Interviewer: What surface of the target does the binder cover?

Designer: A mostly helical patch of a DUF3572 domain-containing protein from Hyphomicrobiales, where glutamates border exposed hydrophobic side chains and a short loop. The binder is a nanobody. All the structures and outcomes we discuss come from computation rather than measurement.

Interviewer: Here is the target sequence: MTPEAAETLALEAISFIAGDEDLVAGLFDQTGMGVDELRDALGNADTVGQTLAGVLDYLLMNDEWVLNFAEQVNIAPEKVLSARVALPGGQHWGSI

And the starting nanobody, our initial lead: EVQLVESGGGLVQAGGSLRLSCVASGIGANTNFMAWYRQPPGNERDWVATILKNLKLYADSVKGRFTVSRDNAKNTLYLQMNSLEPEDTATYYCWDIIRKIWGQGTLVTVSS

Numbering runs sequentially along each chain, without an antibody scheme. How do they meet?

Designer: The binder's CDR1 and CDR2 lie along the target helix carrying L11, E12 and S15. CDR3 spans from target E4 and E7 to the stretch between L42 and V48, while framework residues Y37 and W47 meet target R39.

Interviewer: The first design combines L52W and L55T in CDR2 with I97V in CDR3. How does it fare?

Designer: It ranks far worse. In the lead, binder L52, L55 and I97 rest against target I14, A18 and L11, respectively. The variant has no reliable pose. Tryptophan may crowd the helix while the smaller residues give up hydrophobic contact, but the effects can't be separated.

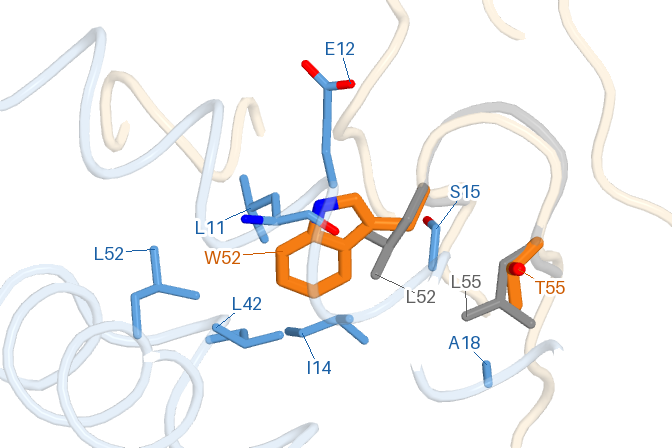
L52W and L55T overlaid on the earlier pose near target I14, S15 and A18, with old side chains gray, new ones orange and target residues blue. Here and below, any dashes link polar atoms that lie close in one sampled model; the description keeps to bonds found in a majority of the models.

Interviewer: What about F33I in CDR1, together with L55M and I97T?

Designer: That design is inferior by the score. The binder shifts: residue 33 leaves target T8, L11 and E12 for S15, residue 55 moves from A18 to V24 and L38, and residue 97 from L11 to L42. Binder K53 also loses its salt bridge to target E12. The new contacts apparently fail to make up for the old.

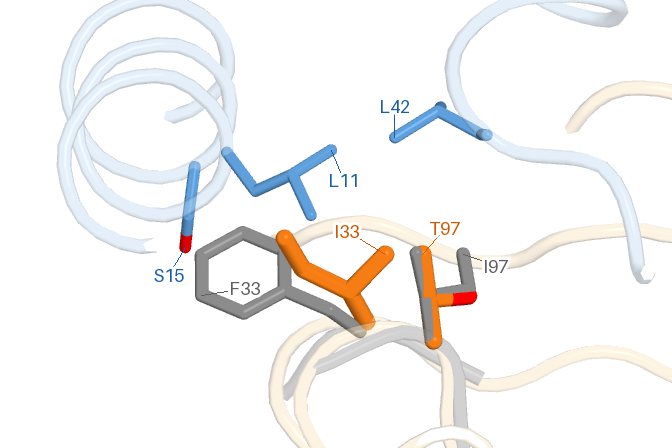
F33I and I97T near target L11, S15 and L42, with the old binder overlaid on the new pose.

Interviewer: And I98L alone, in CDR3?

Designer: It is predicted to be harmless, with no clear gain, so the lead stays. Isoleucine touches target E4, E7, T8 and L11; leucine keeps only the glutamates, while binder R99 gains a salt bridge to target E4. The changes may offset each other, or the lost contacts may matter little.

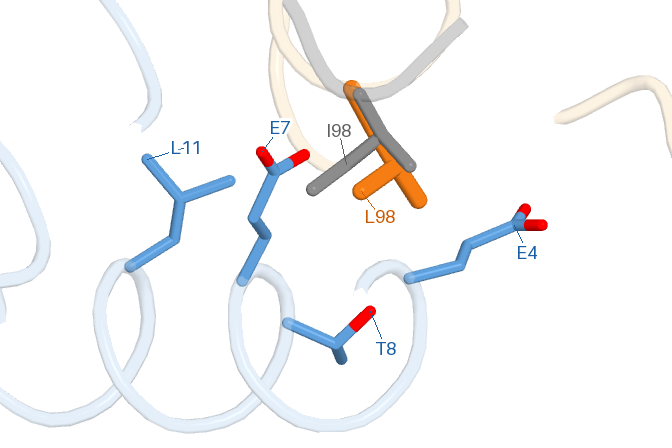
I98L beside target E4, E7, T8 and L11.

Interviewer: Staying in CDR3, what does W95D do?

Designer: Predicted affinity decreases sharply. The tryptophan lies against target G43 and A45 and hydrogen-bonds to the backbone of L42. With aspartate, no dependable pose emerges. A glycine leaves the backbone exposed for a flat ring to cover, and a short, charged side chain probably can't fill that role.

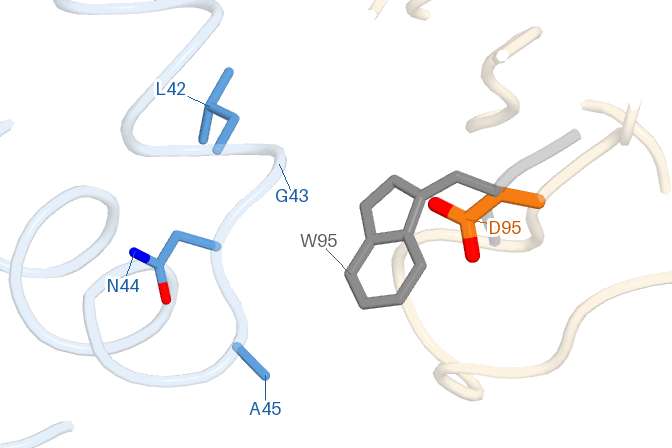
W95D beside target L42, G43, N44 and A45.

Interviewer: How does L55H compare?

Designer: It ranks worse. Histidine keeps the leucine's contact with target A18 and adds packing and a hydrogen bond to S15. The contacts alone don't explain the drop, though a polar group must shed water to bind, and a new hydrogen bond may not repay that cost.

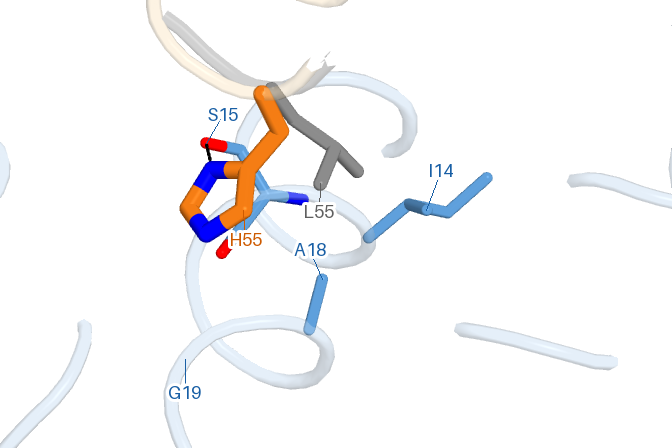
L55H near target I14, S15, A18 and G19.

Interviewer: Suppose L55S, W95F and I98H go in together.

Designer: The combination is predicted to be very harmful. Its placement is too uncertain to say what becomes of the contacts with target A18, the loop or the helix around E7. Phenylalanine is aromatic but lacks tryptophan's hydrogen-bond donor, which could matter, though the other edits may contribute.

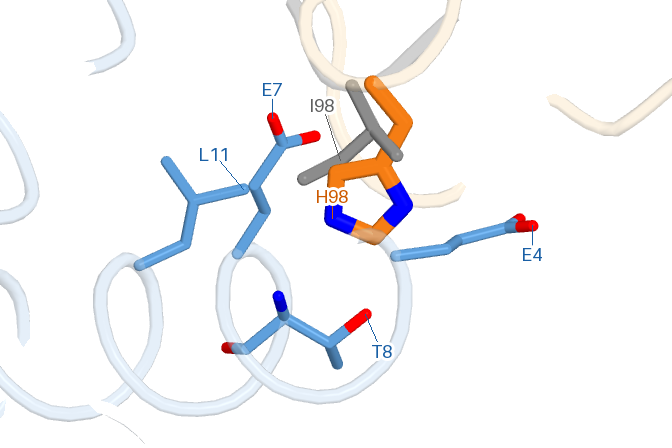
I98H, one of the combined edits, near target E4, E7, T8 and L11.

Interviewer: What happens with W95M by itself?

Designer: It is far inferior by the score, again without a trustworthy pose. Methionine is hydrophobic, but offers neither a broad ring over target G43 and A45 nor a side-chain donor for the L42 backbone. Alongside the aspartate result, this suggests that the site needs tryptophan's shape, its hydrogen bond or both.

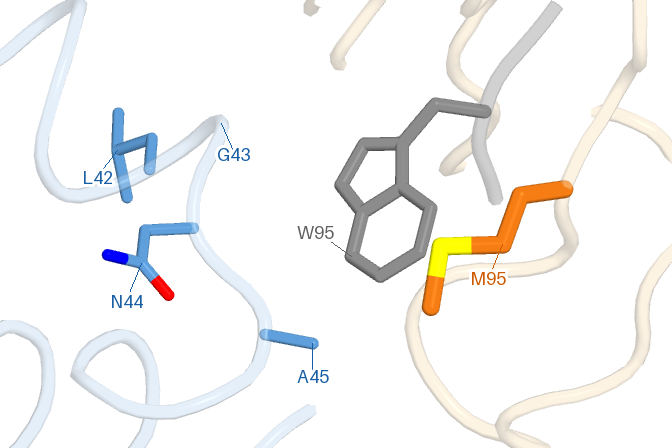
W95M beside target L42, G43, N44 and A45.

Interviewer: Back in CDR2, how about L52K?

Designer: Predicted affinity decreases steeply. The leucine sits against target I14, with its backbone hydrogen-bonded to S15, whereas the lysine variant finds no convincing pose. The target is acidic overall, but this spot is hydrophobic, so burying a charge here is probably costly.

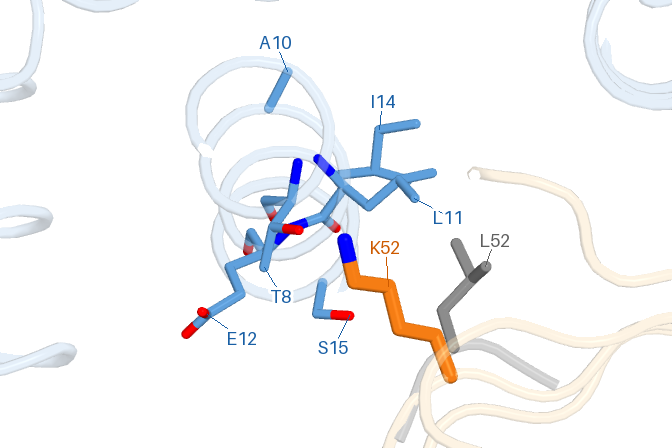
L52K overlaid on the earlier pose near target L11, E12, I14 and S15.

Interviewer: The next design has F33L, L52I and L55Y.

Designer: That one ranks much worse. The original residues line the target helix from T8 to A18, and the variant can't be placed reliably. All the replacements retain hydrophobic surface, so shape may matter as well, but I can't single out an edit.

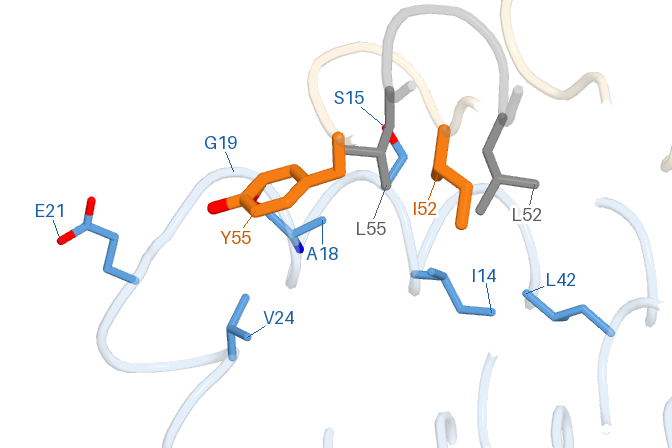
L52I and L55Y near target I14, S15, A18, V24 and L42.

Interviewer: And L52R on its own?

Designer: Arginine is predicted to be strongly harmful. No credible pose replaces the leucine's arrangement against target I14 and S15. As with lysine, a long, charged side chain seems a poor match for a site that holds a compact, nonpolar one.

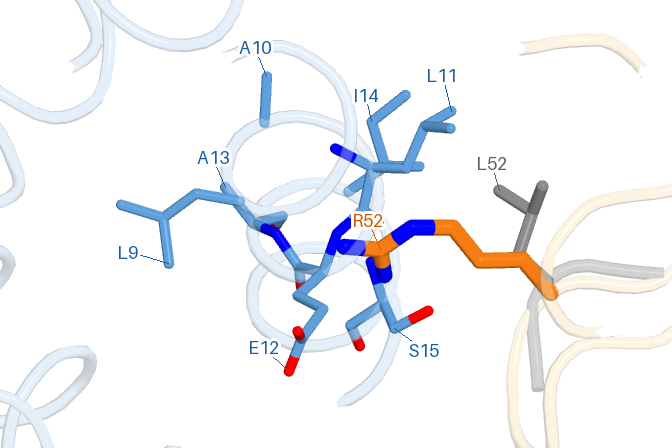
L52R overlaid on the earlier pose near target L11, E12, I14 and S15.

Interviewer: What does I98V give?

Designer: It is superior by the score and becomes the current lead. Valine keeps the contact with target E4 but gives up E7, T8 and L11, so added packing at this position isn't the explanation. Perhaps a smaller branched side chain lets CDR3 settle more comfortably, though that is an inference.

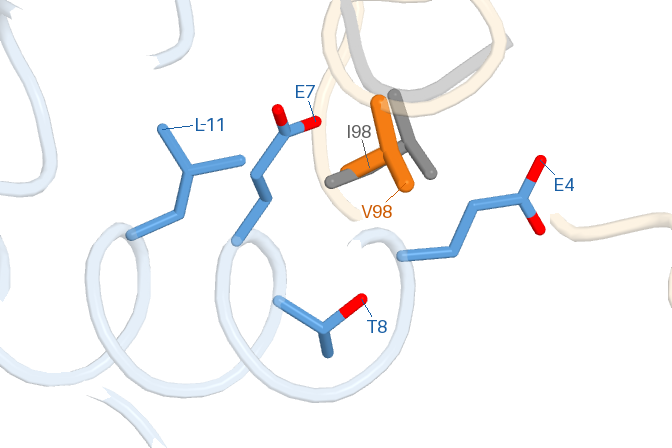
I98V beside target E4, E7, T8 and L11.

Interviewer: On that background, take F33W, V98T and, in CDR2, L57I.

Designer: Predicted affinity decreases greatly, and the pose becomes uncertain. In the current lead, binder F33 covers target T8, L11 and E12, V98 meets E4, and L57 only grazes R39. Extra bulk at 33 or a hydroxyl at 98 could be responsible, but neither is isolated.

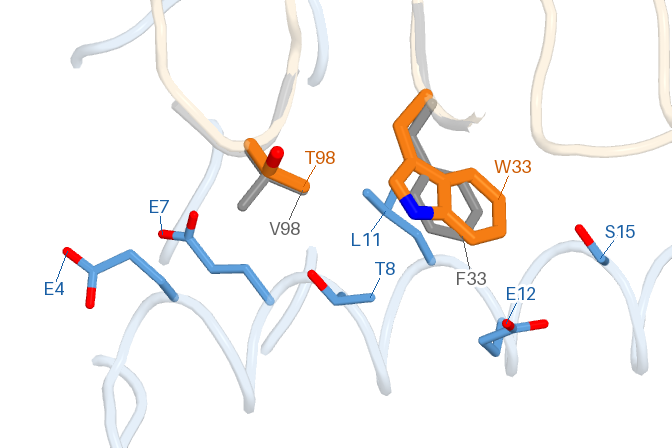
F33W and V98T near target E4, E7, T8, L11, E12 and S15.

Interviewer: How does I97Y do?

Designer: It ranks far below the current lead. There, isoleucine nestles against target L11 and L42; tyrosine only brushes them and G43. The binder shifts, losing the hydrogen bonds from its W95 to target L42 and its L52 to target S15. The ring may be too large for the space between the leucines.

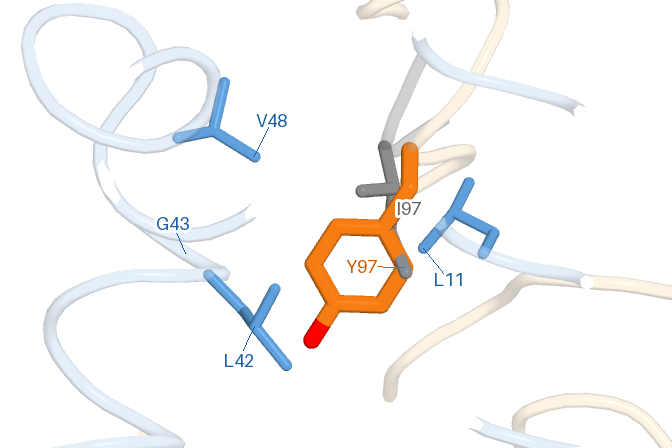
I97Y among target L11, L42, G43 and V48.

Interviewer: Consider F33Y with L55V and V98H.

Designer: Together they are predicted to be very harmful. Tyrosine keeps target L11 and hydrogen-bonds to E12, histidine hydrogen-bonds to T8 and the E4 backbone, and valine at 55 touches S15 instead of A18. Meanwhile, binder I97 loses target L42. The extra polar contacts may not compensate for disturbed hydrophobic packing.

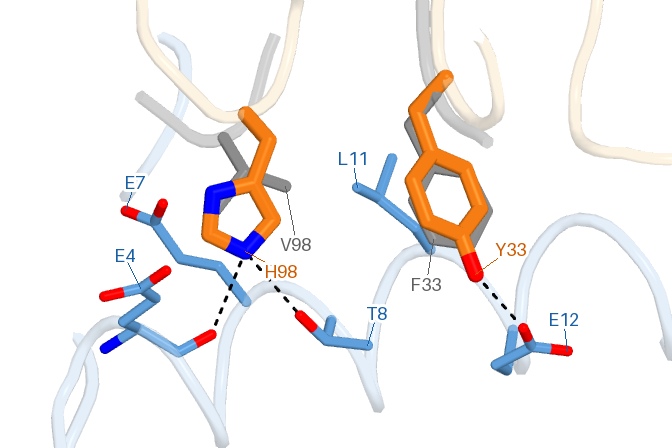
V98H and F33Y near target E4, E7, T8, L11 and E12.

Interviewer: What about F33N alone?

Designer: It ranks about level, so the current lead stays. Asparagine keeps target L11 but lets go of T8 and E12. Elsewhere, binder Y37 gains contacts with target R39 and G43, while binder L52 loses its hydrogen bond and I97 loses target L42. An aromatic ring seems dispensable at 33.

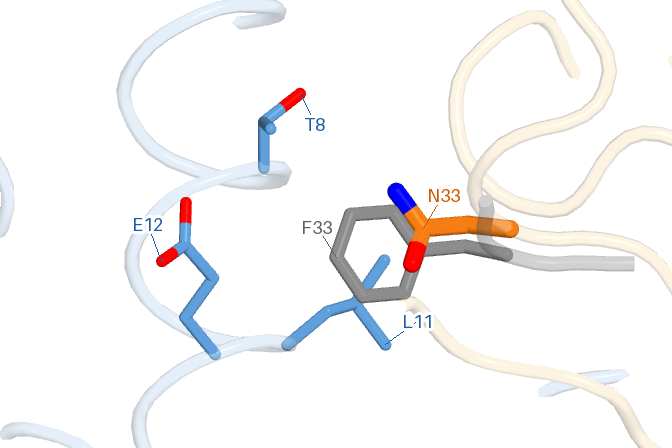
F33N beside target T8, L11 and E12.

Interviewer: And K53R, in CDR2?

Designer: Predicted affinity increases, making this the current lead. Both residues lie against target E12 and form a salt bridge with it. Arginine's broad guanidinium group may pair better with the carboxylate, although the contacts don't establish that. The gain comes despite binder F33 losing target T8 and binder L52 losing its hydrogen bond to S15.

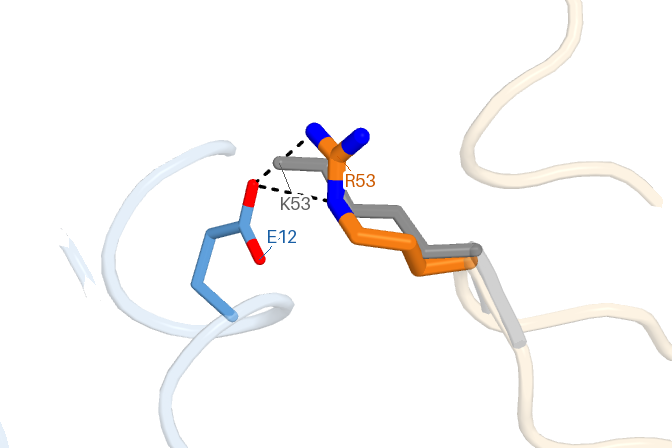
K53R beside target E12.

Interviewer: Next are T31V, N54D and R99G, one in each CDR.

Designer: The set is predicted to be helpful and is carried forward. Binder positions 31 and 54 make no lasting target contact before or after, and glycine removes the arginine's faint touch on target E4. Binder V98 gains contact with target E7. Altered loop conformation could explain the benefit, but no single edit can take the credit.

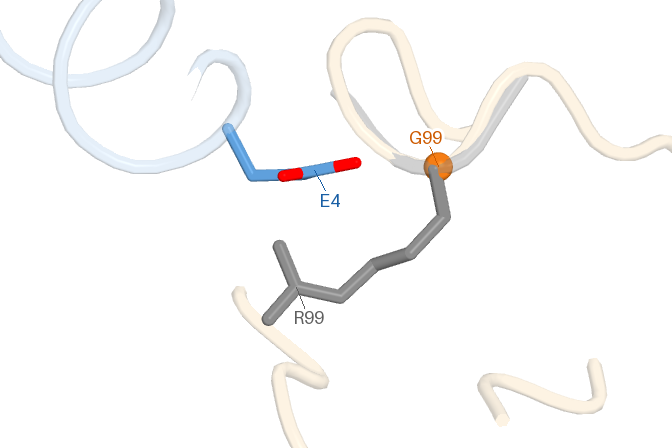
R99G, one of the combined edits, near target E4.

Interviewer: How does I97Y fare in this updated background?

Designer: It is far inferior by the score here too. Isoleucine now reaches target L11, L42 and V48. Tyrosine keeps the leucines but misses V48, and binder V98 loses target E7. Similar outcomes in both backgrounds suggest that this hydrophobic cluster suits a branched aliphatic side chain better than a large phenol.

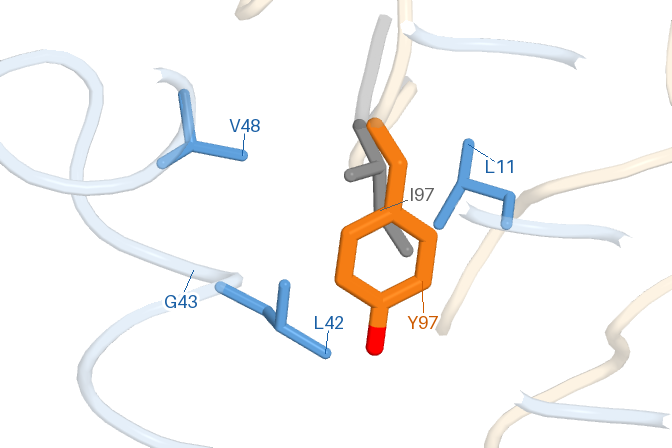
I97Y in the updated binder, among target L11, L42, G43 and V48.

Interviewer: What does F33G do?

Designer: It ranks much worse. Phenylalanine covers target L11 and E12, while glycine scarcely reaches L11, and a new contact there from binder V98 doesn't rescue the design. Since asparagine is tolerated in an earlier lead, the problem may be having no side chain at all, leaving a gap or a looser backbone.

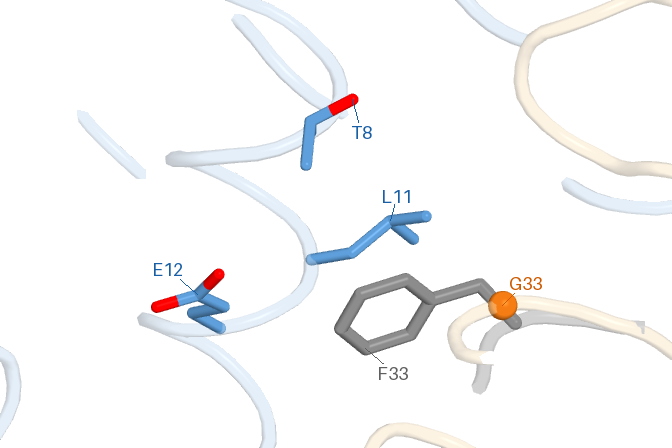
F33G beside target T8, L11 and E12.

Interviewer: Which design is best overall?

Designer: The one carrying T31V, K53R, N54D, I98V and R99G. It ranks far better than the start, and its interface is predicted with confidence. Its sequence is: EVQLVESGGGLVQAGGSLRLSCVASGIGANVNFMAWYRQPPGNERDWVATILRDLKLYADSVKGRFTVSRDNAKNTLYLQMNSLEPEDTATYYCWDIVGKIWGQGTLVTVSS

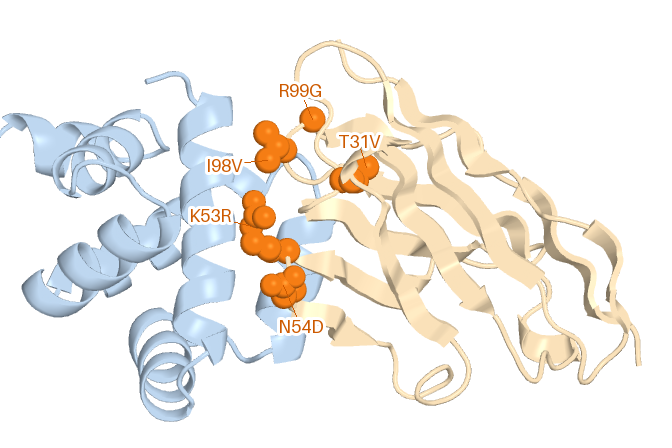
The final complex, with the target pale blue, the binder pale orange and side chains that differ from the start as orange spheres.

Interviewer: So what does this target want from a binder?

Designer: The predictions favor a closely fitted hydrophobic center with positive charges at its edges. Binder W95 covers the target's G43 to A45 stretch and hydrogen-bonds to the L42 backbone, while I97 fits against target L11, L42 and V48. Binder L52, which ends up against target L42, is best left as leucine. Position 33 appears to need a side chain that reaches target L11, with phenylalanine or asparagine serving.

Around that center, they favor arginine at 53 for target E12 and a small valine at 98 near target E4 and E7. Binder K100 pairs with target E7 and W47 rests on target R39, though no edit tests either.

They argue against replacing W95, or putting positive charge at 52, histidine at 55, tyrosine at 97 or glycine at 33. Added hydrogen bonds alone don't raise predicted affinity in these designs; preserving the fit around target L11 and L42 appears to matter more.